Editing a minibinder against a dinitrogenase cofactor biosynthesis protein

Target sequence: MKPRIAVASSDGKVVNKHFGNTNKFLVFEVDNKGVNFIEVRDATPCCSFGEHSEISLKKTIELISDCKAVVASQIGGGAAEMLAQKGIRAFIERDFIPEALNRVISSNRFKYLLKKLEKEIT

Starting binder sequence: QFSWELAEEFFKEKGLDERELRVFRKMYETNPPFSSAFANADPNDEDSRLTLETLIEIFRRELKREESQ

In silico complex, binder last:
């Protein structure tokens, strides 16, 4: 199975959105050659009162539940905890998307996951 | 339509001085990732302002790295 990464971005160029306030995620898939763009998924931002409800966060997490990592410009501690409970590792990045993705796939935590998945497939 | 001149006013509002602006403009002109991210940014648009702020942060990290070498 190829791990997937969700990126919170409004422009597809930089990581510029907070996890709970993004209206879209760019989804990438990782293979032995690198990362490949798959699709854009539309997300509902936090509630109109300027706060992140637990219900809104759960919906956003379900939207990316097939991903092993999420990348955003900010991720609150509560959201990071909920993501971790679903097996999704949170990365905070403020960079060009290719640079942010390269750091994620090069991280020890993500490399360990990739090695584990490769053993299970072979 | 964005031009460097329109975005430059936003950058000045964010506290870039004249030296920083000259270096940033050069980076924009010679670095395709910067040029690409900037091309559709509108300082009157909230998401574009976040993009421009992110670009400033990237630029300042690069500037700080070069100054410490």
């Amino acid at each position: 199975m190829k791990p997937r990464i969700a990126v919170a971005s409004s422009d597809g160029k930089v990581v510029n959105k907070h996890f709970g306030n993004t209206n879209k995620f760019l989804v990438f898939e990782v293979d032995n050659k690198g990362v490949n763009f798959i699709e854009v998924r539309d997300a509902t931002p936090c509630c109109s009162f300027g706060e992140h409800s637990e219900i809104s966060l759960k919906k956003t997490i379900e939207l990316i539940s097939d991903c092993k990592a999420v990348v955003a410009s900010q991720i609150g501690g509560g959201a990071a905890e909920m993501l971790a409970q679903k097996g999704i590792r949170a990365f905070i990045e403020r960079d060009f998307i290719p640079e942010a993705l390269n750091r994620v796939i090069s991280s020890n935590r993500f490399k360990y996951l990739l090695k584990k998945l490769e053993k299970e497939i072979t | 339509q964005f031009s460097w001149e329109l975005a430059e006013e936003f950058f000045k509002e964010k506290g870039l001085d004249e030296r920083e602006l000259r270096v940033f403009r050069k980076m924009y002109e010679t670095n395709p990732p910067f040029s690409s991210a900037f091309a559709n940014a509108d300082p009157n648009d909230e998401d574009s302002r976040l993009t421009l702020e992110t670009l400033i942060e990237i630029f300042r990290r690069e500037l700080k790295r070069e100054e410490s070498q």

The target was a dinitrogenase iron-molybdenum cofactor biosynthesis domain-containing protein from Eubacteriales, or possibly one domain of it. Its site lay mostly on loops. One stretch offered the polar Ser10, Asp11, Lys13, Asn16 and Lys17 around Val14 and Val15. Another offered Arg94, Asp95 and the ring of Phe96, followed by a helix bearing Pro98, Glu99 and Arg103. The 69-residue binder met this surface with its third and fourth helices.

All structures and outcomes here came from comparing computed predictions, and none was measured. Each candidate was made by editing the best design so far.

The first candidate combined Pro33Leu, Leu50Glu and Glu57Pro. Pro33 had rested on target Phe96, Leu50 had lain against target Asn16 and Lys17, and Glu57 had formed a salt bridge with target Arg94. Predicted binding deteriorated sharply versus the starting design. The binder could not be placed reliably, so its new contacts were unknown. Proline at 57 removed a charge and probably disturbed the fourth helix, since it cannot donate a backbone hydrogen bond.

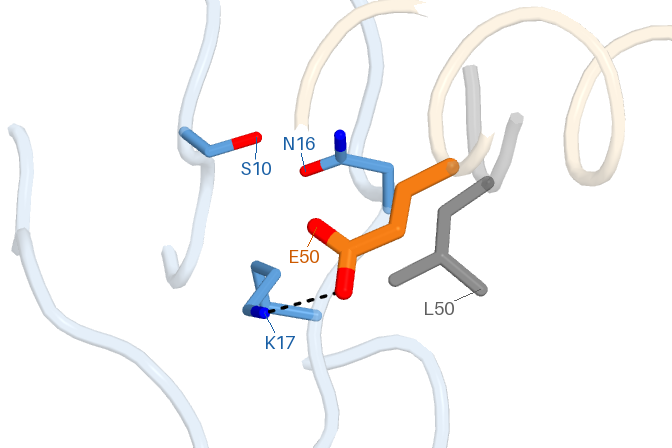
Leu50Glu is shown with the old side chain in gray, the new one in orange, and target Ser10, Asn16 and Lys17 in blue. The close-ups each come from a single predicted structure, whose polar contacts are dashed; the text goes by what most predictions agree on, which may be fewer bonds.

Next, Pro33Ala and Leu55Phe replaced two residues that had both touched target Phe96. Given these edits, the model expected greatly diminished binding. No dependable arrangement emerged. Shrinking one neighbor of the ring while enlarging another may have spoiled the fit around it.

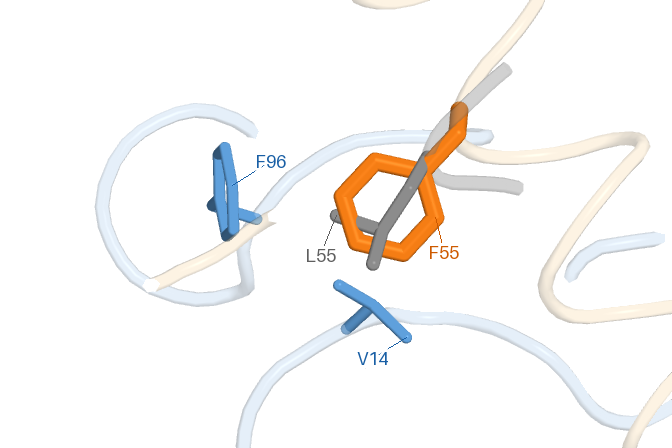
Leu55Phe is shown with target Val14 and Phe96.

Ala37Leu and Glu57Asp changed the alanine beside target Lys13 and the glutamate paired with target Arg94. Relative to the starting design, they seemed to strongly disfavor the modelled complex. Leu37 reached target Phe96 as well as Lys13, and binder Asp47 settled against target Lys17, but Asp57 only grazed Arg94. Aspartate keeps the charge but is one carbon shorter, apparently too short for that salt bridge.

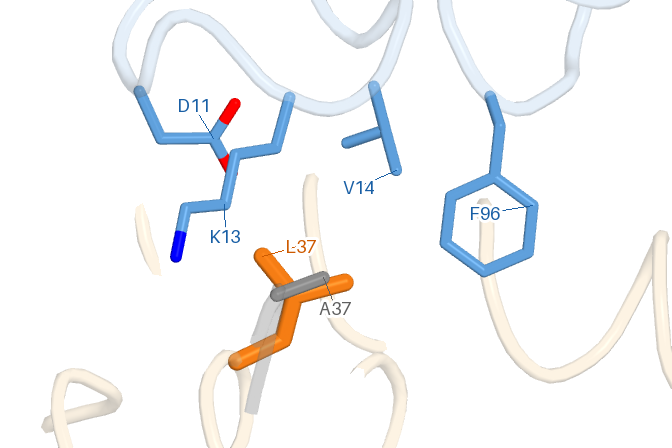
Ala37Leu is shown with target Asp11, Lys13, Val14 and Phe96.

Thr51Ser, Glu57Asp and Ile58Ser shortened three side chains on the fourth helix. Thr51 had hydrogen-bonded to target Asp11 and Asn16 and touched Val14, Glu57 had paired with target Arg94, and Ile58 had covered target Asp95 and Phe96. Applied together, the edits were predicted to disfavor binding heavily. The binder's position became uncertain, perhaps because so much contact surface was gone.

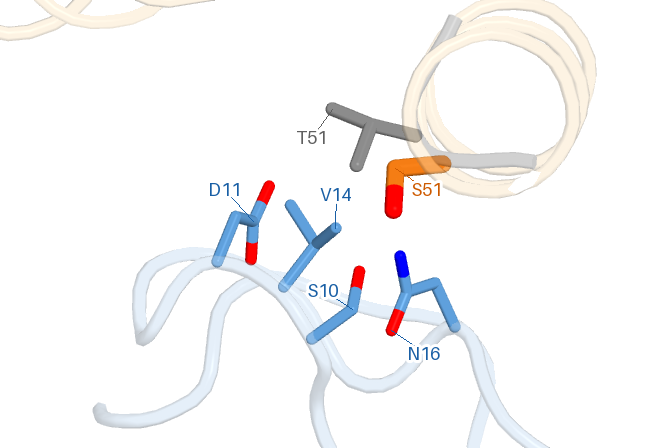
Thr51Ser is overlaid on the earlier design's pose, with target Asp11, Val14 and Asn16.

Another candidate carried Pro33Gly, Asp47Leu and Ile58Met. Pro33 and Ile58 had both met target Phe96, while Asp47 had touched target Ser10, made a backbone hydrogen bond with Asn16 and paired with Lys17. Computed binding fell far below that of the starting design. There was no trustworthy complex to inspect, but leucine cannot form a salt bridge, and glycine may have loosened the third helix.

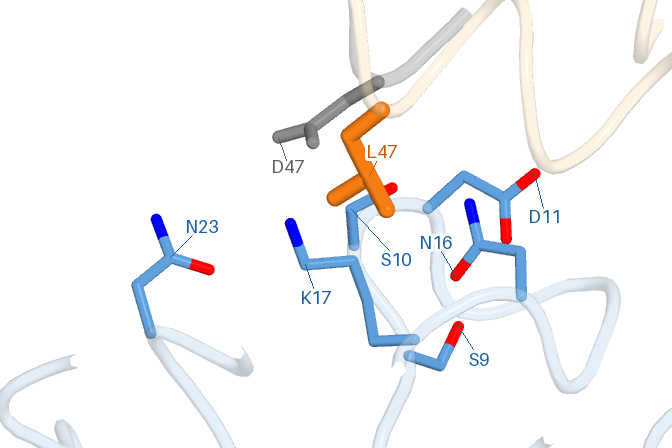
Asp47Leu is overlaid on the earlier design's pose, with target Ser10, Asn16 and Lys17.

Pro33Phe, Leu50Thr and Leu55Gln altered two contacts with target Phe96 and, at 50, the leucine against target Asn16 and Lys17. The model expected much weaker binding. It found no convincing placement. A polar glutamine at 55 may have suited Phe96 poorly, though any of the three edits could have contributed.

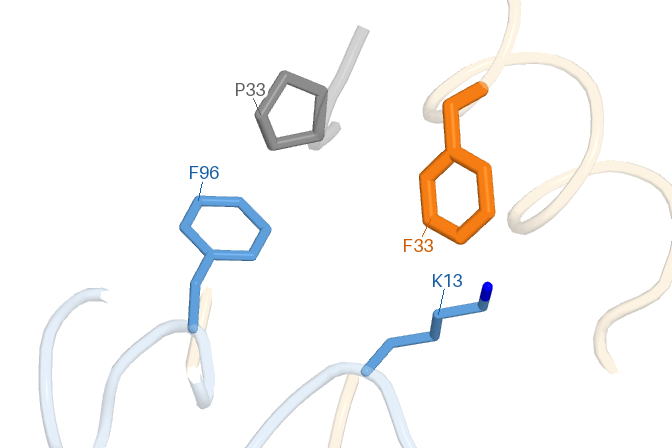
Pro33Phe is overlaid on the earlier design's pose, with target Lys13 and Phe96.

Phe34Tyr and Thr54Val came next. Phe34 had leaned on target Phe96, and Thr54 on target Val14 and Arg94. The pair seemed to favor complex formation in the prediction, and this became the best design so far. Tyr34 stayed on Phe96, Val54 kept the old contacts and added target Asn16 and Asp95, and binder Asp47 packed against target Lys17. Valine resembles threonine with a methyl replacing the hydroxyl, so it plausibly suited a sheltered spot beside Val14, although neither edit was tested alone.

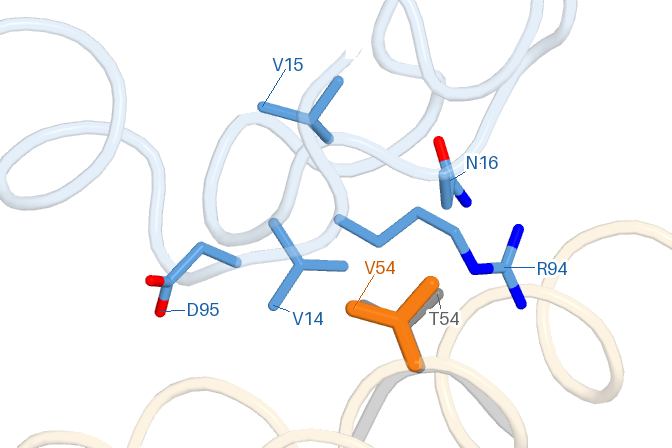
Thr54Val is shown with target Val14, Asn16, Arg94 and Asp95.

With Tyr34 and Val54 carried forward, the next candidate added Ala37Glu, Leu55Met and Arg61Leu. Ala37 had only brushed the target, and Leu55 had touched target Phe96. Arg61 had hydrogen-bonded to the backbone of target Arg94 and paired with Asp95, while lying near the like-charged Arg103. These edits strongly disfavored predicted binding. No reliable pose remained. Losing both of the arginine's polar links may have outweighed any relief from repulsion.

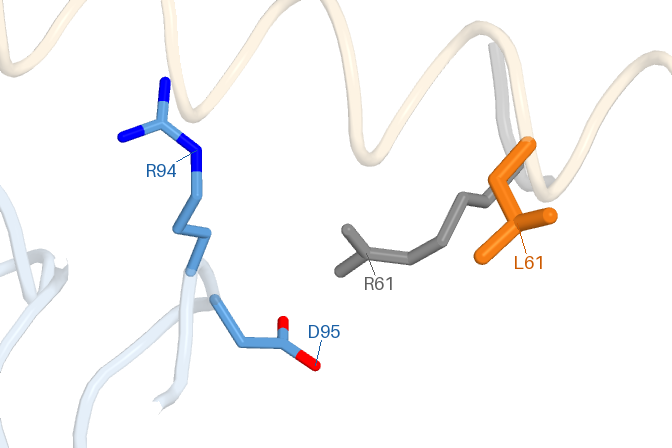
Arg61Leu is overlaid on the earlier design's pose, with target Arg94 and Asp95.

Glu29Arg, Asn31Asp and Pro33Tyr followed. Glu29, in the second helix, and Asn31, in the adjoining loop, had made no lasting target contact, whereas Pro33 had rested on target Phe96. Predicted binding improved over the best design so far, and all three edits were carried forward. Tyr33 touched both Phe96 and Pro98 of the target, while Arg29 and Asp31 stayed out of steady contact. A broad ring spanning two nonpolar residues offered the simplest explanation, but the charge changes could also have helped.

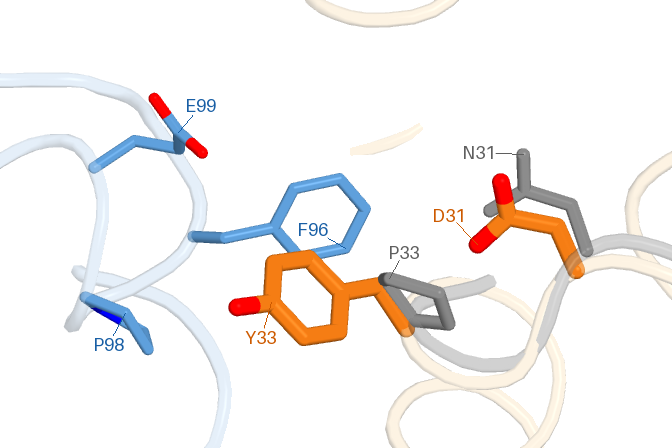
Pro33Tyr and Asn31Asp are shown with target Phe96, Pro98 and Glu99.

Val23Phe and Asn40Asp changed a second-helix residue and a loop residue, neither in consistent contact with the target. Given this pair, the model expected binding to be far poorer. Asp40 gained a salt bridge with target Lys13, and binder Ser36 switched to a backbone hydrogen bond with that lysine. However, binder Tyr33 left target Pro98, and binder Asp47 lost its packing against target Lys17. The bulky Phe23, still away from the target, may have shifted the binder's helices.

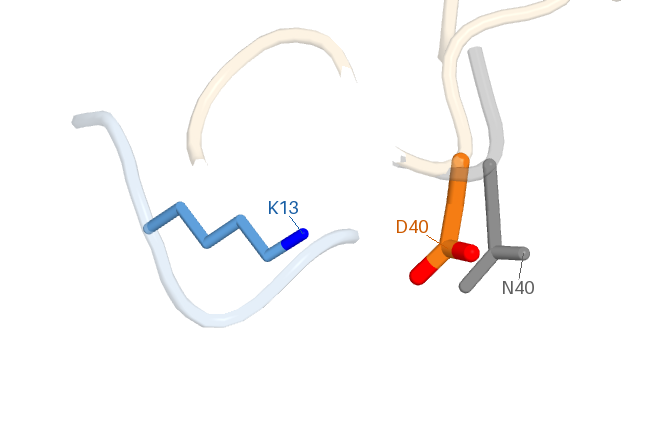
Asn40Asp is shown with target Lys13.

Lys14Gln and Glu57Ser replaced a first-helix lysine outside the interface and the partner of target Arg94. Relative to the best design so far, they seemed to weigh heavily against the computed complex. Ser57 hardly reached Arg94, and the packing of Tyr33 on target Pro98 and of Asp47 on target Lys17 disappeared. Since Gln14 made no steady contact either, the missing salt bridge was the likelier cause.

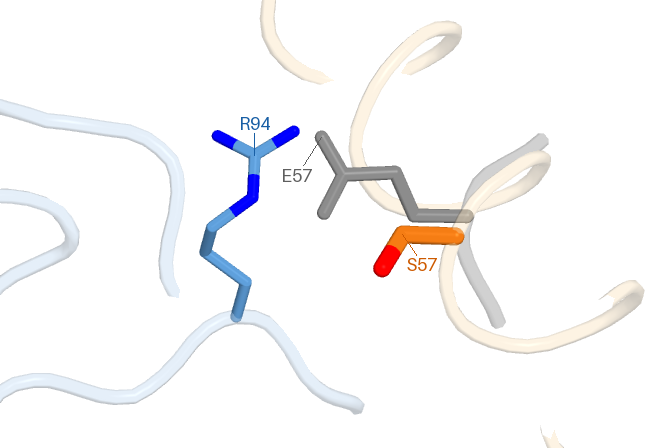
Glu57Ser is shown with target Arg94.

Asn40Asp was then paired with Leu50Asp. Asn40 had no regular target partner, and Leu50 by now only skimmed target Asn16 and Lys17. The edits were roughly neutral for predicted binding and were not kept. Asp40 formed a salt bridge with target Lys13, and Asp50 formed one with Lys17 while touching Asn16. Binder Asp47 and Val54 lost packing against target Lys17 and Val14, respectively, which may have cancelled the gain. Exposed salt bridges also often add little, because water already stabilizes the separate charges.

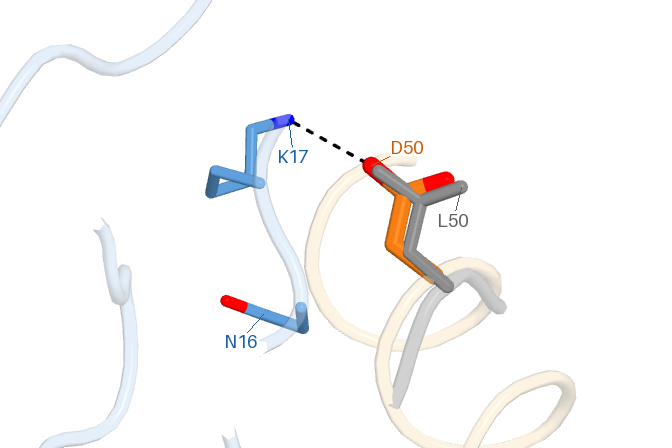
Leu50Asp is shown with target Asn16 and Lys17.

Glu20Gly, Leu50Asp and Glu53Asp were tried together. Glu20 had made no steady contact, Leu50 had skimmed target Asn16 and Lys17, and Glu53 had grazed target Arg94. Modelled binding deteriorated greatly. Yet Asp50 again paired with Lys17, Asp53 still grazed Arg94, and binder Glu46 gained a hydrogen bond to target Asn21. The contacts did not explain the result; glycine may have destabilized the second helix.

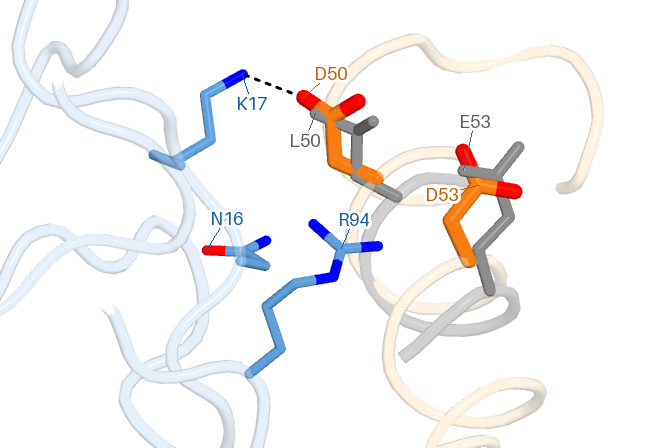
Leu50Asp and Glu53Asp are shown with target Asn16, Lys17 and Arg94.

Asn40Asp, Ala41Ile and Leu50Asp changed two loop residues without stable target contacts and the leucine near target Asn16 and Lys17. The model expected essentially unaltered binding, and the edits were left behind. The salt bridges to target Lys13 and Lys17 returned, Ile41 found no steady partner, and binder Ser36 traded its hydrogen bond with Lys13 for a backbone one. Again, extra charge pairs seemed to buy little.

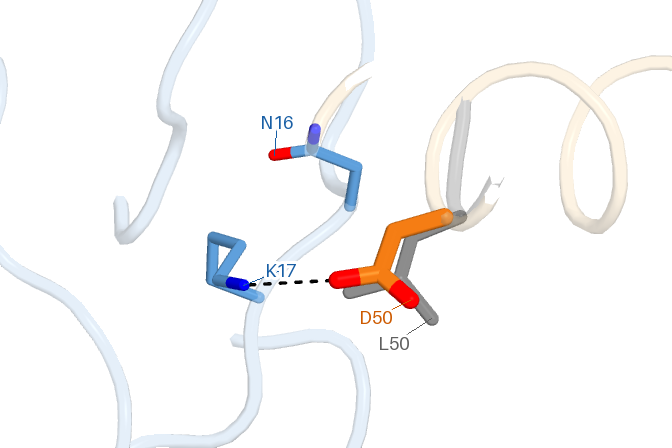
Leu50Asp is shown beside target Asn16 and Lys17.

Leu50Ile, Val54Lys and Ile58Gln ran along one face of the fourth helix. Leu50 had lightly met target Asn16 and Lys17, Val54 had nestled among target Val14, Asn16, Arg94 and Asp95, and Ile58 had covered target Asp95 and Phe96. In the prediction, the edits seemed to strongly disfavor complex formation. The binder had no well-defined position. A long, charged lysine probably fitted badly beside Arg94, and glutamine gave up nonpolar surface.

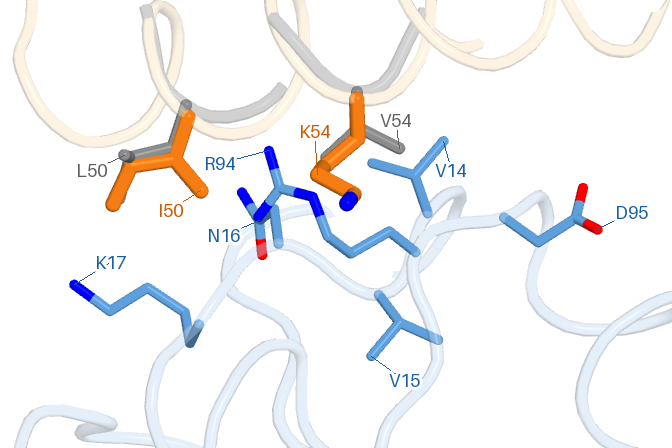
Val54Lys and Leu50Ile are overlaid on the earlier design's pose, with target Val14, Asn16, Lys17 and Arg94.

Tyr33Glu, Ala37Gln and Ile58Thr replaced three residues near target Phe96. Tyr33 had also touched target Pro98, Ile58 had also touched target Asp95, and Ala37 had made only glancing contact. Applied to the best design so far, the edits greatly reduced predicted binding. The pose was too uncertain to read, but polar side chains were probably poor company for the target's ring.

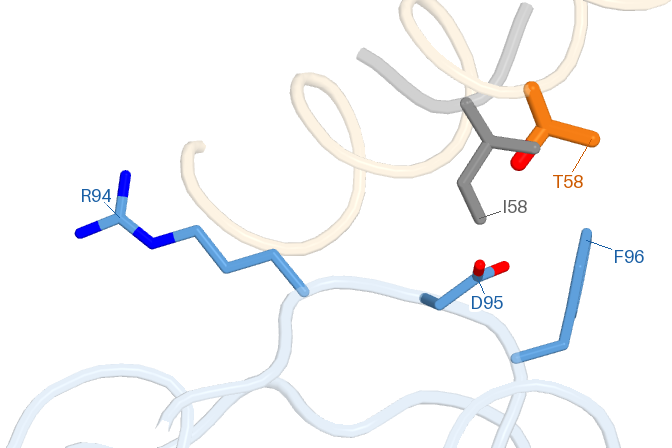
Ile58Thr is shown with target Arg94, Asp95 and Phe96.

The best design overall carried Glu29Arg, Asn31Asp, Pro33Tyr, Phe34Tyr and Thr54Val. It was predicted to bind far better than the start, with a confidently modelled interface.

Final binder sequence: QFSWELAEEFFKEKGLDERELRVFRKMYRTDPYYSSAFANADPNDEDSRLTLEVLIEIFRRELKREESQ

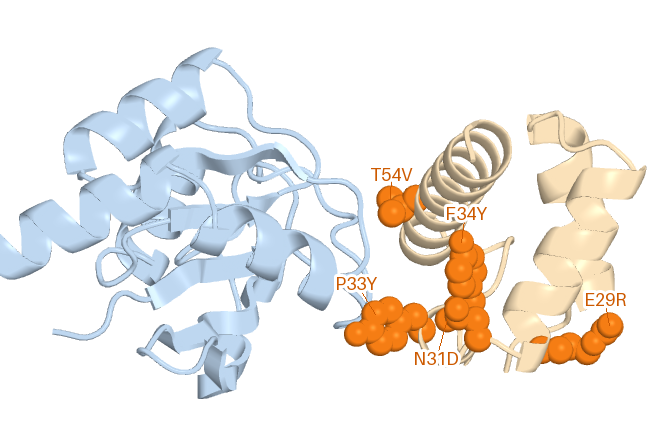
The final complex is shown with the target in pale blue, the binder in pale orange, and side chains that differ from the start as orange spheres.

For this target, the predictions favored a nonpolar cluster around its Phe96, made of binder Tyr33, Tyr34, Leu55 and Ile58, with Tyr33 extending to target Pro98. They also favored a compact nonpolar residue at binder position 54, between the target's two loop stretches. Polar links completed the interface, from binder Ser36 to target Lys13, Asp47 to target Asn16 and Lys17, Thr51 to target Asp11 and Asn16, Glu57 to target Arg94, and Arg61 to target Arg94 and Asp95.

Because edits always came in groups, each single-position preference remained an inference. Extra salt bridges from binder positions 40 and 50 brought no predicted net gain. The predictions favored keeping glutamate's reach at 57 and the charges at 47 and 61, and avoiding strongly polar replacements around target Phe96, a long charged residue at 54, and new glycines or prolines within the binder's helices.